# Shaping a minibinder against a bacterial thioesterase domain

The target is a bacterial thioesterase domain-containing protein.

Target sequence: MNDQQHFMRLERMYLSAPYNQQLYHNNTIKVTREQAIITTEVMEKHFHGAGAMHGSVYFKLLDDAAFFAVNSIIKDYMVYTVSFNVNLLRPVGTGIIKSVGMVKHQARNRLVAEANLYDQEGKLAACGTGNFMRSPLKLGEMPEYTRELSDEG

Starting binder: GPLTPAREARLKKTIRQFARAFVKDGDEEAVEVVQRYLDNQDLTEGQKRQAIRDLLALLAEFRAAQQ

The predicted pose of the binder on its target:
């Protein structure tokens, strides 16, 4: 499987996941080698009681972008997040926001990636660093990864 | 579907948000992402093409303002 097919299959897997479809809206993802860019639309349902984006949404978007950046270079297995450190820098309101994940280090049993989250004005709202490892879950056994690309309507 | 004034205003606002988010990225990257967004918005091909033209104009505007 060439890199472009691998990236497109990862993107489909992300977009078809029930968590992403049911809880988030207007999602996009672009995977390239060692990088992933995710956008989503923040809505009031994502707010905590003080009227801004909940801290869990920052983690979700940072972790997903870093995760898919790492899996861009791992073609046989899903990875999983071992740990992720998050710095929350600015409150976030409604609208389109962007998370960019980038691989920083690849070693035999550990991958490290960073991610930055930008608010609706393009300002850095959060950043983080995650540690990832290969899981025993084969990508070739996951339906949304393995389905034919050209037959999706 | 048809663009009501409310849908059109929301689309224009959203395209402006994308332009701000991608002001430091290249045009190709911004277009690829925004095209994926537009494909899920029940828009005609003409409406999507116009939105992409608007995106590119805003990117140029915002980049010029940063210099």
């Amino acid at each position: 499987m060439n890199d472009q097919q691998h990236f497109m299959r990862l993107e489909r897997m992300y977009l078809s996941a029930p968590y992403n479809q049911q809880l988030y809206h207007n999602n996009t993802i672009k995977v390239t080698r060692e990088q992933a860019i995710i956008t989503t639309e923040v809505m009031e349902k994502h707010f905590h009681g003080a009227g801004a984006m909940h801290g869990s949404v920052y983690f979700k978007l940072l972790d997903d972008a870093a995760f898919f950046a790492v899996n861009s270079i791992i073609k046989d297995y899903m990875v999983y997040t071992v740990s992720f450190n998050v710095n929350l820098l600015r409150p976030v309101g409604t609208g389109i926001i962007k998370s960019v994940g980038m691989v920083k280090h690849q070693a035999r049993n550990r991958l490290v990636a960073e991610a930055n989250l930008y608010d609706q004005e393009g300002k850095l709202a959060a950043c983080g660093t995650g540690n990832f490892m290969r899981s025993p879950l084969k990508l070739g056994e996951m339906p949304e990864y393995t389905r034919e690309l050209s037959d999706e309507g | 579907g048809p663009l009501t004034p409310a849908r059109e205003a929301r689309l224009k606002k959203t395209i402006r948000q994308f332009a701000r988010a991608f002001v430091k990225d290249g045009d190709e990257e911004a277009v690829e992402v925004v095209q994926r967004y537009l494909d899920n918005q029940d828009l005609t091909e003409g409406q999507k093409r116009q939105a992409i033209r608007d995106l590119l104009a805003l990117l140029a505007e915002f980049r010029a303002a940063q210099q």

All structures and binding effects here are computed, not measured.

## The central contacts of both helices

The first design makes the replacement Phe22Ile in binder helix 1, where the phenyl ring rests against the target's Ile37, Thr39 and Lys98. With Phe22Ile, the binder ends up with far worse predicted binding. The model cannot place the variant reliably, but the shorter, branched isoleucine probably fails to cover the same surface. The start remains the parent sequence, the best so far and the base for the next design.

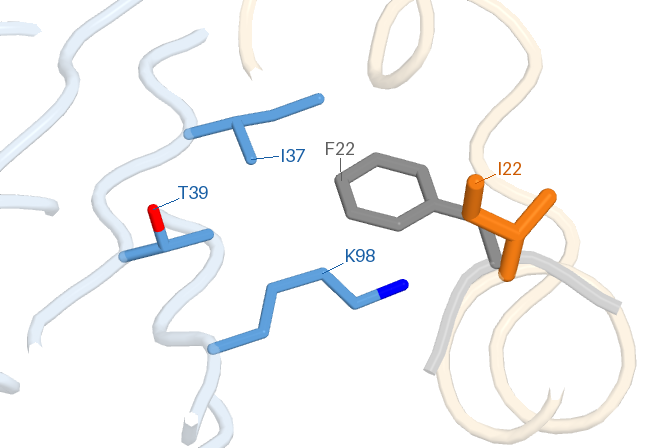
Phe22Ile overlaid on the parent pose, with the old side chain gray, the new one orange, and target Ile37, Thr39 and Lys98 blue. These views use one predicted model apiece and draw its polar contacts as dashes; a bond that most other predictions lack is treated as absent in the text.

Gln17Ile changes a helix 1 residue that touches target Gly95 and hydrogen-bonds to the backbone of Ile96. This polar-to-hydrophobic replacement weakens predicted binding. No trustworthy pose emerges, though an isoleucine side chain cannot supply that hydrogen bond.

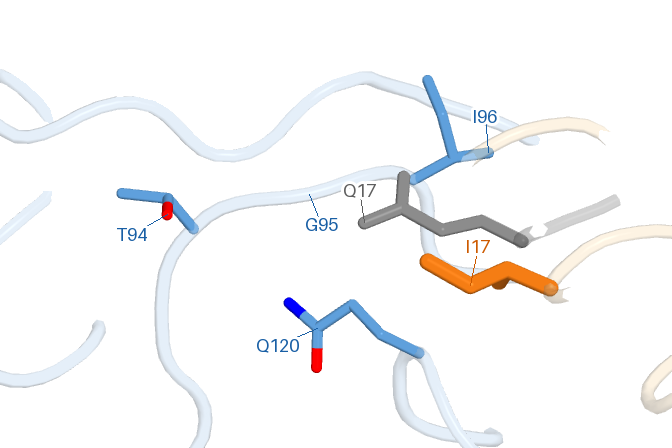
Gln17Ile beside target Gly95, Ile96 and Gln120.

On helix 2, Arg36Tyr replaces an arginine that forms a salt bridge with target Glu11, hydrogen-bonds to the Ile29 backbone and leans on Lys30. At a glance, Arg36Tyr seems to hurt modelled binding badly. Its placement is uncertain, but losing the positive charge opposite Glu11 is a likely cause.

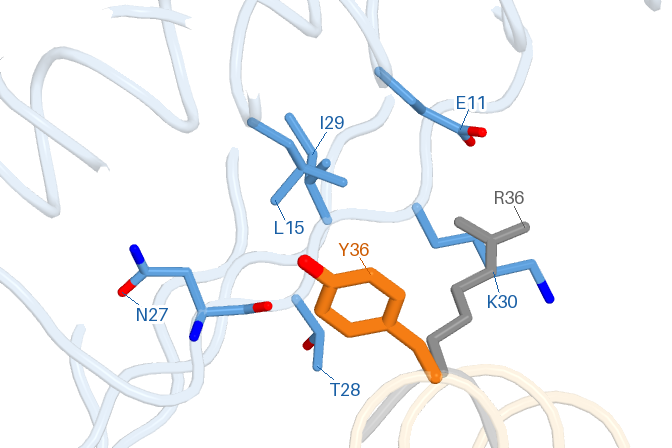
Arg36Tyr overlaid on the parent pose, near target Glu11, Ile29 and Lys30.

Phe18Gly changes the helix 1 ring that lies against target Thr39 and Ile96. Predicted binding strength for this variant seems lower than for the parent sequence, and its pose is unresolved. Glycine presumably leaves a gap and may also loosen the helix.

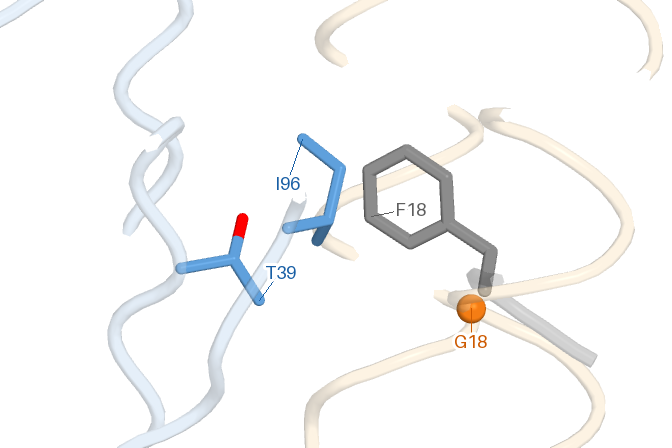
Phe18Gly overlaid on the parent pose, with target Thr39 and Ile96.

## Along helix 2

Asn40Gln lengthens a side chain at the end of helix 2 that has no consistent contact with the target. Should the binder carry Asn40Gln, its affinity is predicted to rise sharply. Gln40 hydrogen-bonds to the backbone of target Asn27, probably because the extra methylene brings its amide within reach. This design becomes the parent sequence.

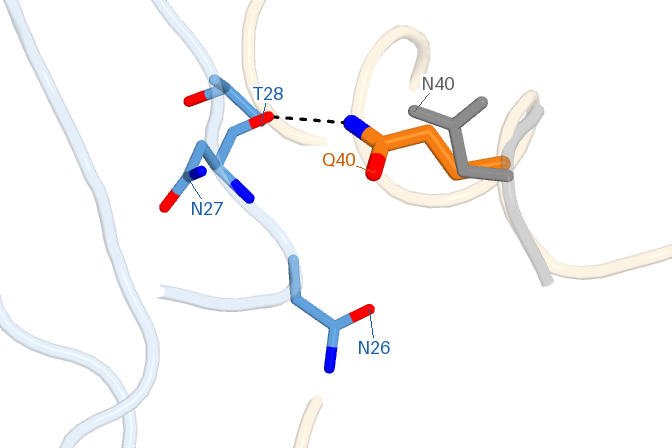
Asn40Gln beside target Asn26, Asn27 and Thr28.

Val33Ala/Arg36Asp alters two binder residues that touch target Lys30, with Arg36 also engaging Glu11, Thr28 and Ile29. As for this pair, the binder ends up binding far worse in the prediction. There is no dependable pose, and this design alone cannot separate lost packing at 33 from reversed charge at 36.

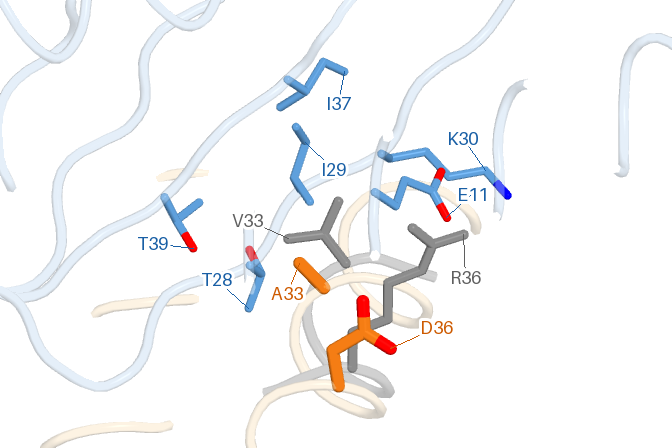
Val33Ala/Arg36Asp with target Glu11, Thr28, Ile29 and Lys30.

## The target's strands and their charged neighbors

Phe18Lys/Glu29Phe spans both helices. Binder Phe18 covers target Thr39 and Ile96, while binder Glu29 pairs with target Lys30 and touches Ile37. This double replacement greatly weakens computed binding and leaves the binding geometry uncertain. Burying a lysine, losing a salt bridge or both could be responsible.

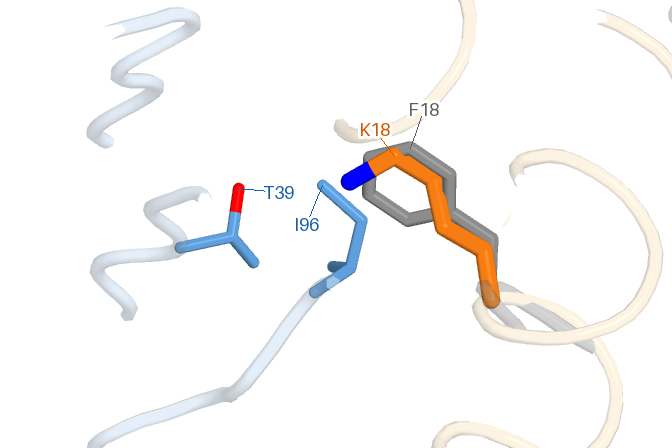
Phe18Lys overlaid on the parent pose, facing target Thr39 and Ile96.

Next comes Arg36Asp alone, at the position that engages target Glu11, Thr28, Ile29 and Lys30. The quick read is that it seems to hurt predicted binding severely. Asp36 keeps only the Thr28 contact. Elsewhere, binder Glu32 stops resting on target Lys30, and binder Glu29 gains a hydrogen bond to target Gln35. A short acid likely cannot reach the Ile29 backbone and may repel Glu11, so a large loss does not require Val33Ala.

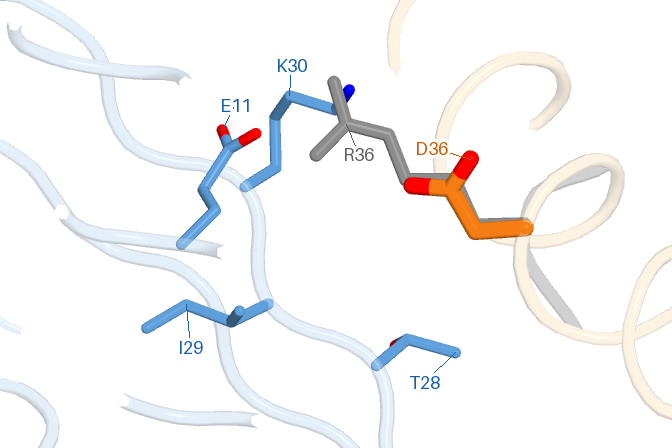
Arg36Asp near target Glu11, Thr28, Ile29 and Lys30.

Gln17Val puts a small branched residue where glutamine touches target Gly95 and Ile96 and bonds to the latter's backbone. Computed binding strength seems far lower than for the parent sequence. Val17 contacts Ile96 and Gln120 but makes no hydrogen bond. Binder Thr14 also loses target Ile96, and binder Phe22 loses target Thr39, suggesting that the bond helps seat helix 1.

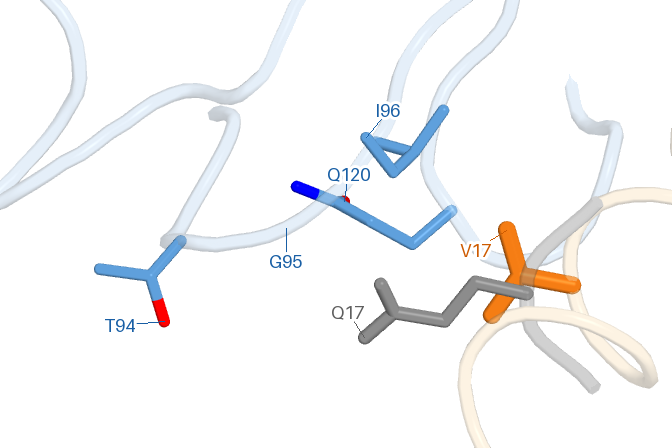
Gln17Val beside target Gly95, Ile96 and Gln120.

Glu29Phe now appears by itself, replacing the acid that pairs with target Lys30 and touches Ile37. Should the binder carry it, affinity is expected to fall steeply. The ring touches both residues, but the salt bridge is gone. Binder Arg36 loses its packing against target Thr28 and Lys30 while sitting near that lysine's like charge, and binder Arg20 loses its salt bridge to target Glu121. The bulky ring may be shifting the whole interface.

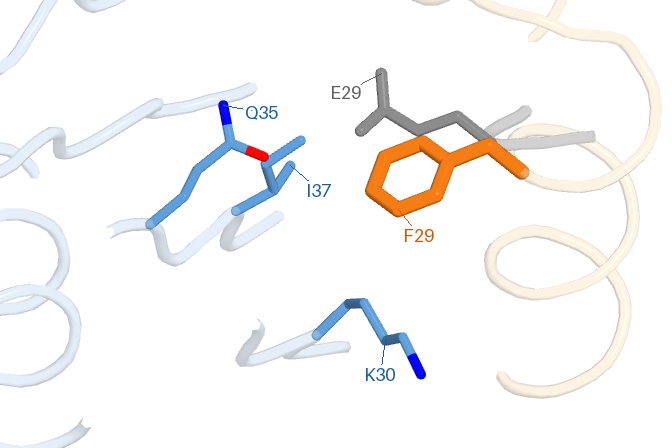
Glu29Phe with target Lys30, Gln35 and Ile37.

Gln17Thr offers a hydroxyl in place of the amide that bonds to the target's Ile96 backbone. With threonine here, the binder ends up with far worse predicted binding. Like valine, it touches target Ile96 and Gln120 without the hydrogen bond, and binder Thr14 again loses Ile96. Polarity apparently achieves little without enough reach.

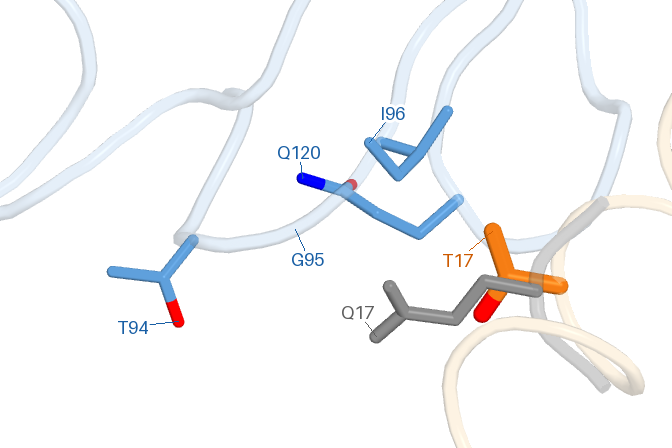
Gln17Thr beside target Gly95, Ile96 and Gln120.

Arg36Asn places a neutral amide where arginine links target Glu11 and the Ile29 backbone. This helix 2 replacement greatly weakens modelled binding, with no reliable pose. Since aromatic, acidic and amide side chains all fare poorly, the site probably needs arginine's length and positive charge.

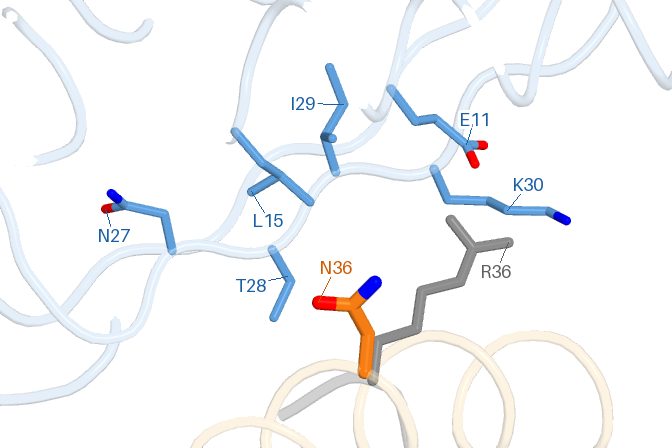
Arg36Asn near target Glu11, Thr28, Ile29 and Lys30.

Phe22Ile is next applied to the Gln40 parent sequence, where the ring still meets target Ile37, Thr39 and Lys98. In brief, it seems to hurt predicted binding heavily, and the pose is again unsettled. The added hydrogen bond on helix 2 apparently cannot make up for losing this ring.

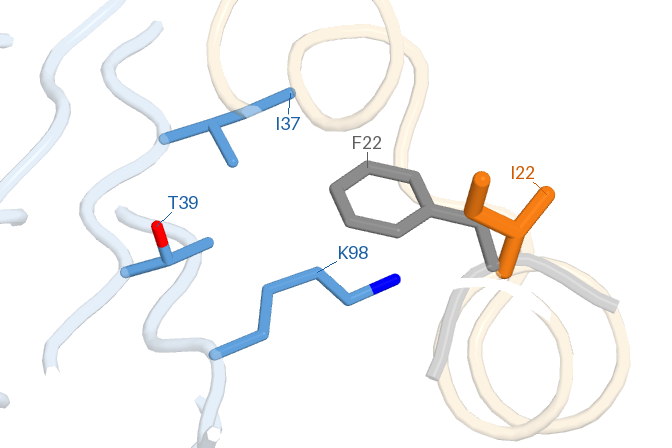
Phe22Ile overlaid on the parent pose, against target Ile37, Thr39 and Lys98.

## The surface around target Tyr118

Ala21Leu enlarges a helix 1 residue whose only contact is a hydrogen bond from its own backbone to target Lys98. Predicted binding strength for this variant seems higher than for the parent sequence. Leu21 keeps that bond and nestles among target Ile96, Ile97, Lys98 and Tyr118. Binder Glu29 also gains a hydrogen bond to target Gln35, while binder Arg20 loses its salt bridge to target Glu121. The newly buried nonpolar surface likely outweighs that loss, and Leu21 joins Gln40 in the parent sequence.

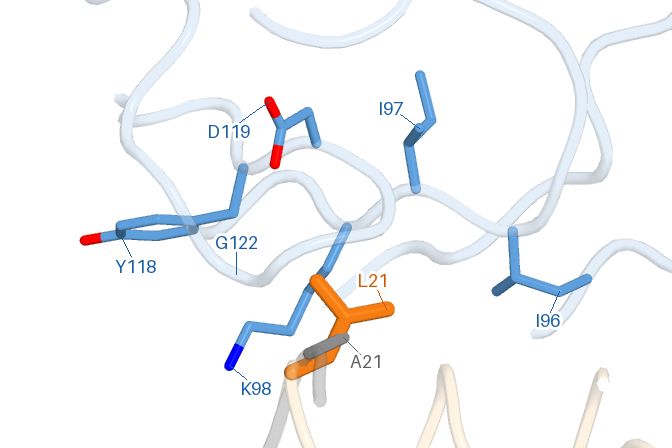
Ala21Leu among target Ile96, Ile97, Lys98 and Tyr118.

## Target Lys30 and the flanking loops

Glu29Thr/Glu32Asp shortens two helix 2 side chains. Binder Glu29 hydrogen-bonds to target Gln35 and touches Ile37, and binder Glu32 lies against target Lys30 in a salt bridge. Should the binder carry both replacements, its affinity is predicted to rise. Thr29 trades its predecessor's contacts for Lys30, and Asp32 preserves both the packing and the salt bridge. Compact side chains may fit around the lysine with less loss of freedom, but the contacts do not clearly explain the gain, and neither replacement can be credited alone. Both enter the parent sequence.

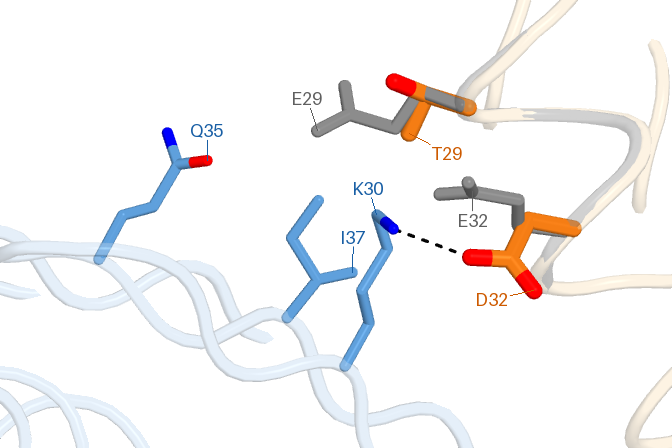
Glu29Thr/Glu32Asp with target Lys30, Gln35 and Ile37.

Gln17His/Tyr37Ser changes one position on each helix. Binder Gln17 bonds to the target's Ile96 backbone and touches Gln120, while binder Tyr37 rests on target Asn26. As for this combination, the binder ends up binding worse in the model, so the parent sequence stays. His17 retains the backbone bond and touches target Gly95, Ile96 and Gln120. Ser37 only grazes target Thr28, and binder Gln41 loses its hydrogen bond to Asn26. That points toward the missing tyrosine, although neither replacement is tested alone.

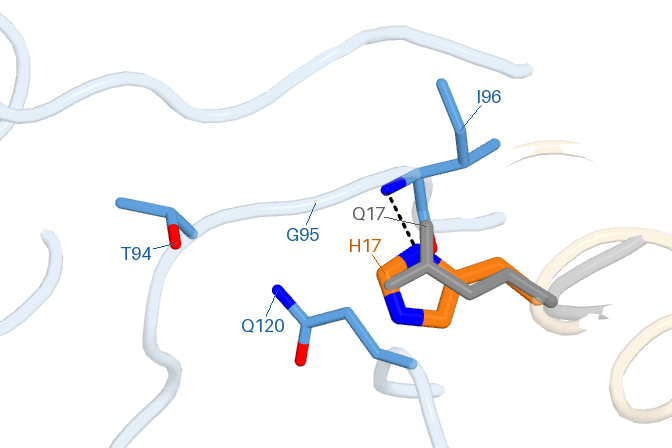
Gln17His beside target Gly95, Ile96 and Gln120.

## The whole interface

The best design is Ala21Leu/Glu29Thr/Glu32Asp/Asn40Gln. It is predicted to bind far better than the start, and its interface is modelled with confidence.

Final binder: GPLTPAREARLKKTIRQFARLFVKDGDETAVDVVQRYLDQQDLTEGQKRQAIRDLLALLAEFRAAQQ

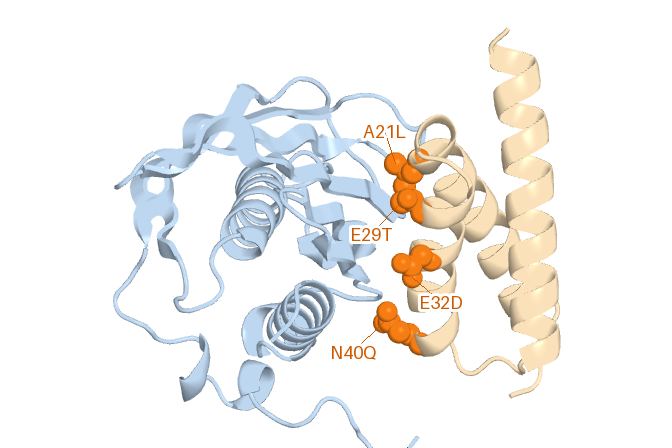
The final complex, with the target pale blue, the binder pale orange and side chains that differ from the start as orange spheres.

On binder helix 1, the predictions favor large hydrophobic side chains: phenylalanines at 18 and 22 over the target's Ile37, Thr39 and Ile96 patch, and leucine at 21 reaching toward Tyr118. Position 17 appears to need a polar side chain long enough to bond to the target's Ile96 backbone, as glutamine does.

On helix 2, they favor arginine at 36 for target Glu11 and the Ile29 backbone, glutamine at 40 for the Asn27 backbone, and the compact Thr29/Asp32 pair beside target Lys30. More tentatively, they favor keeping tyrosine at 37 against target Asn26.

They argue against giving up either phenylalanine or the arginine at 36, putting a bulky ring at 29, or using isoleucine, valine or threonine at 17.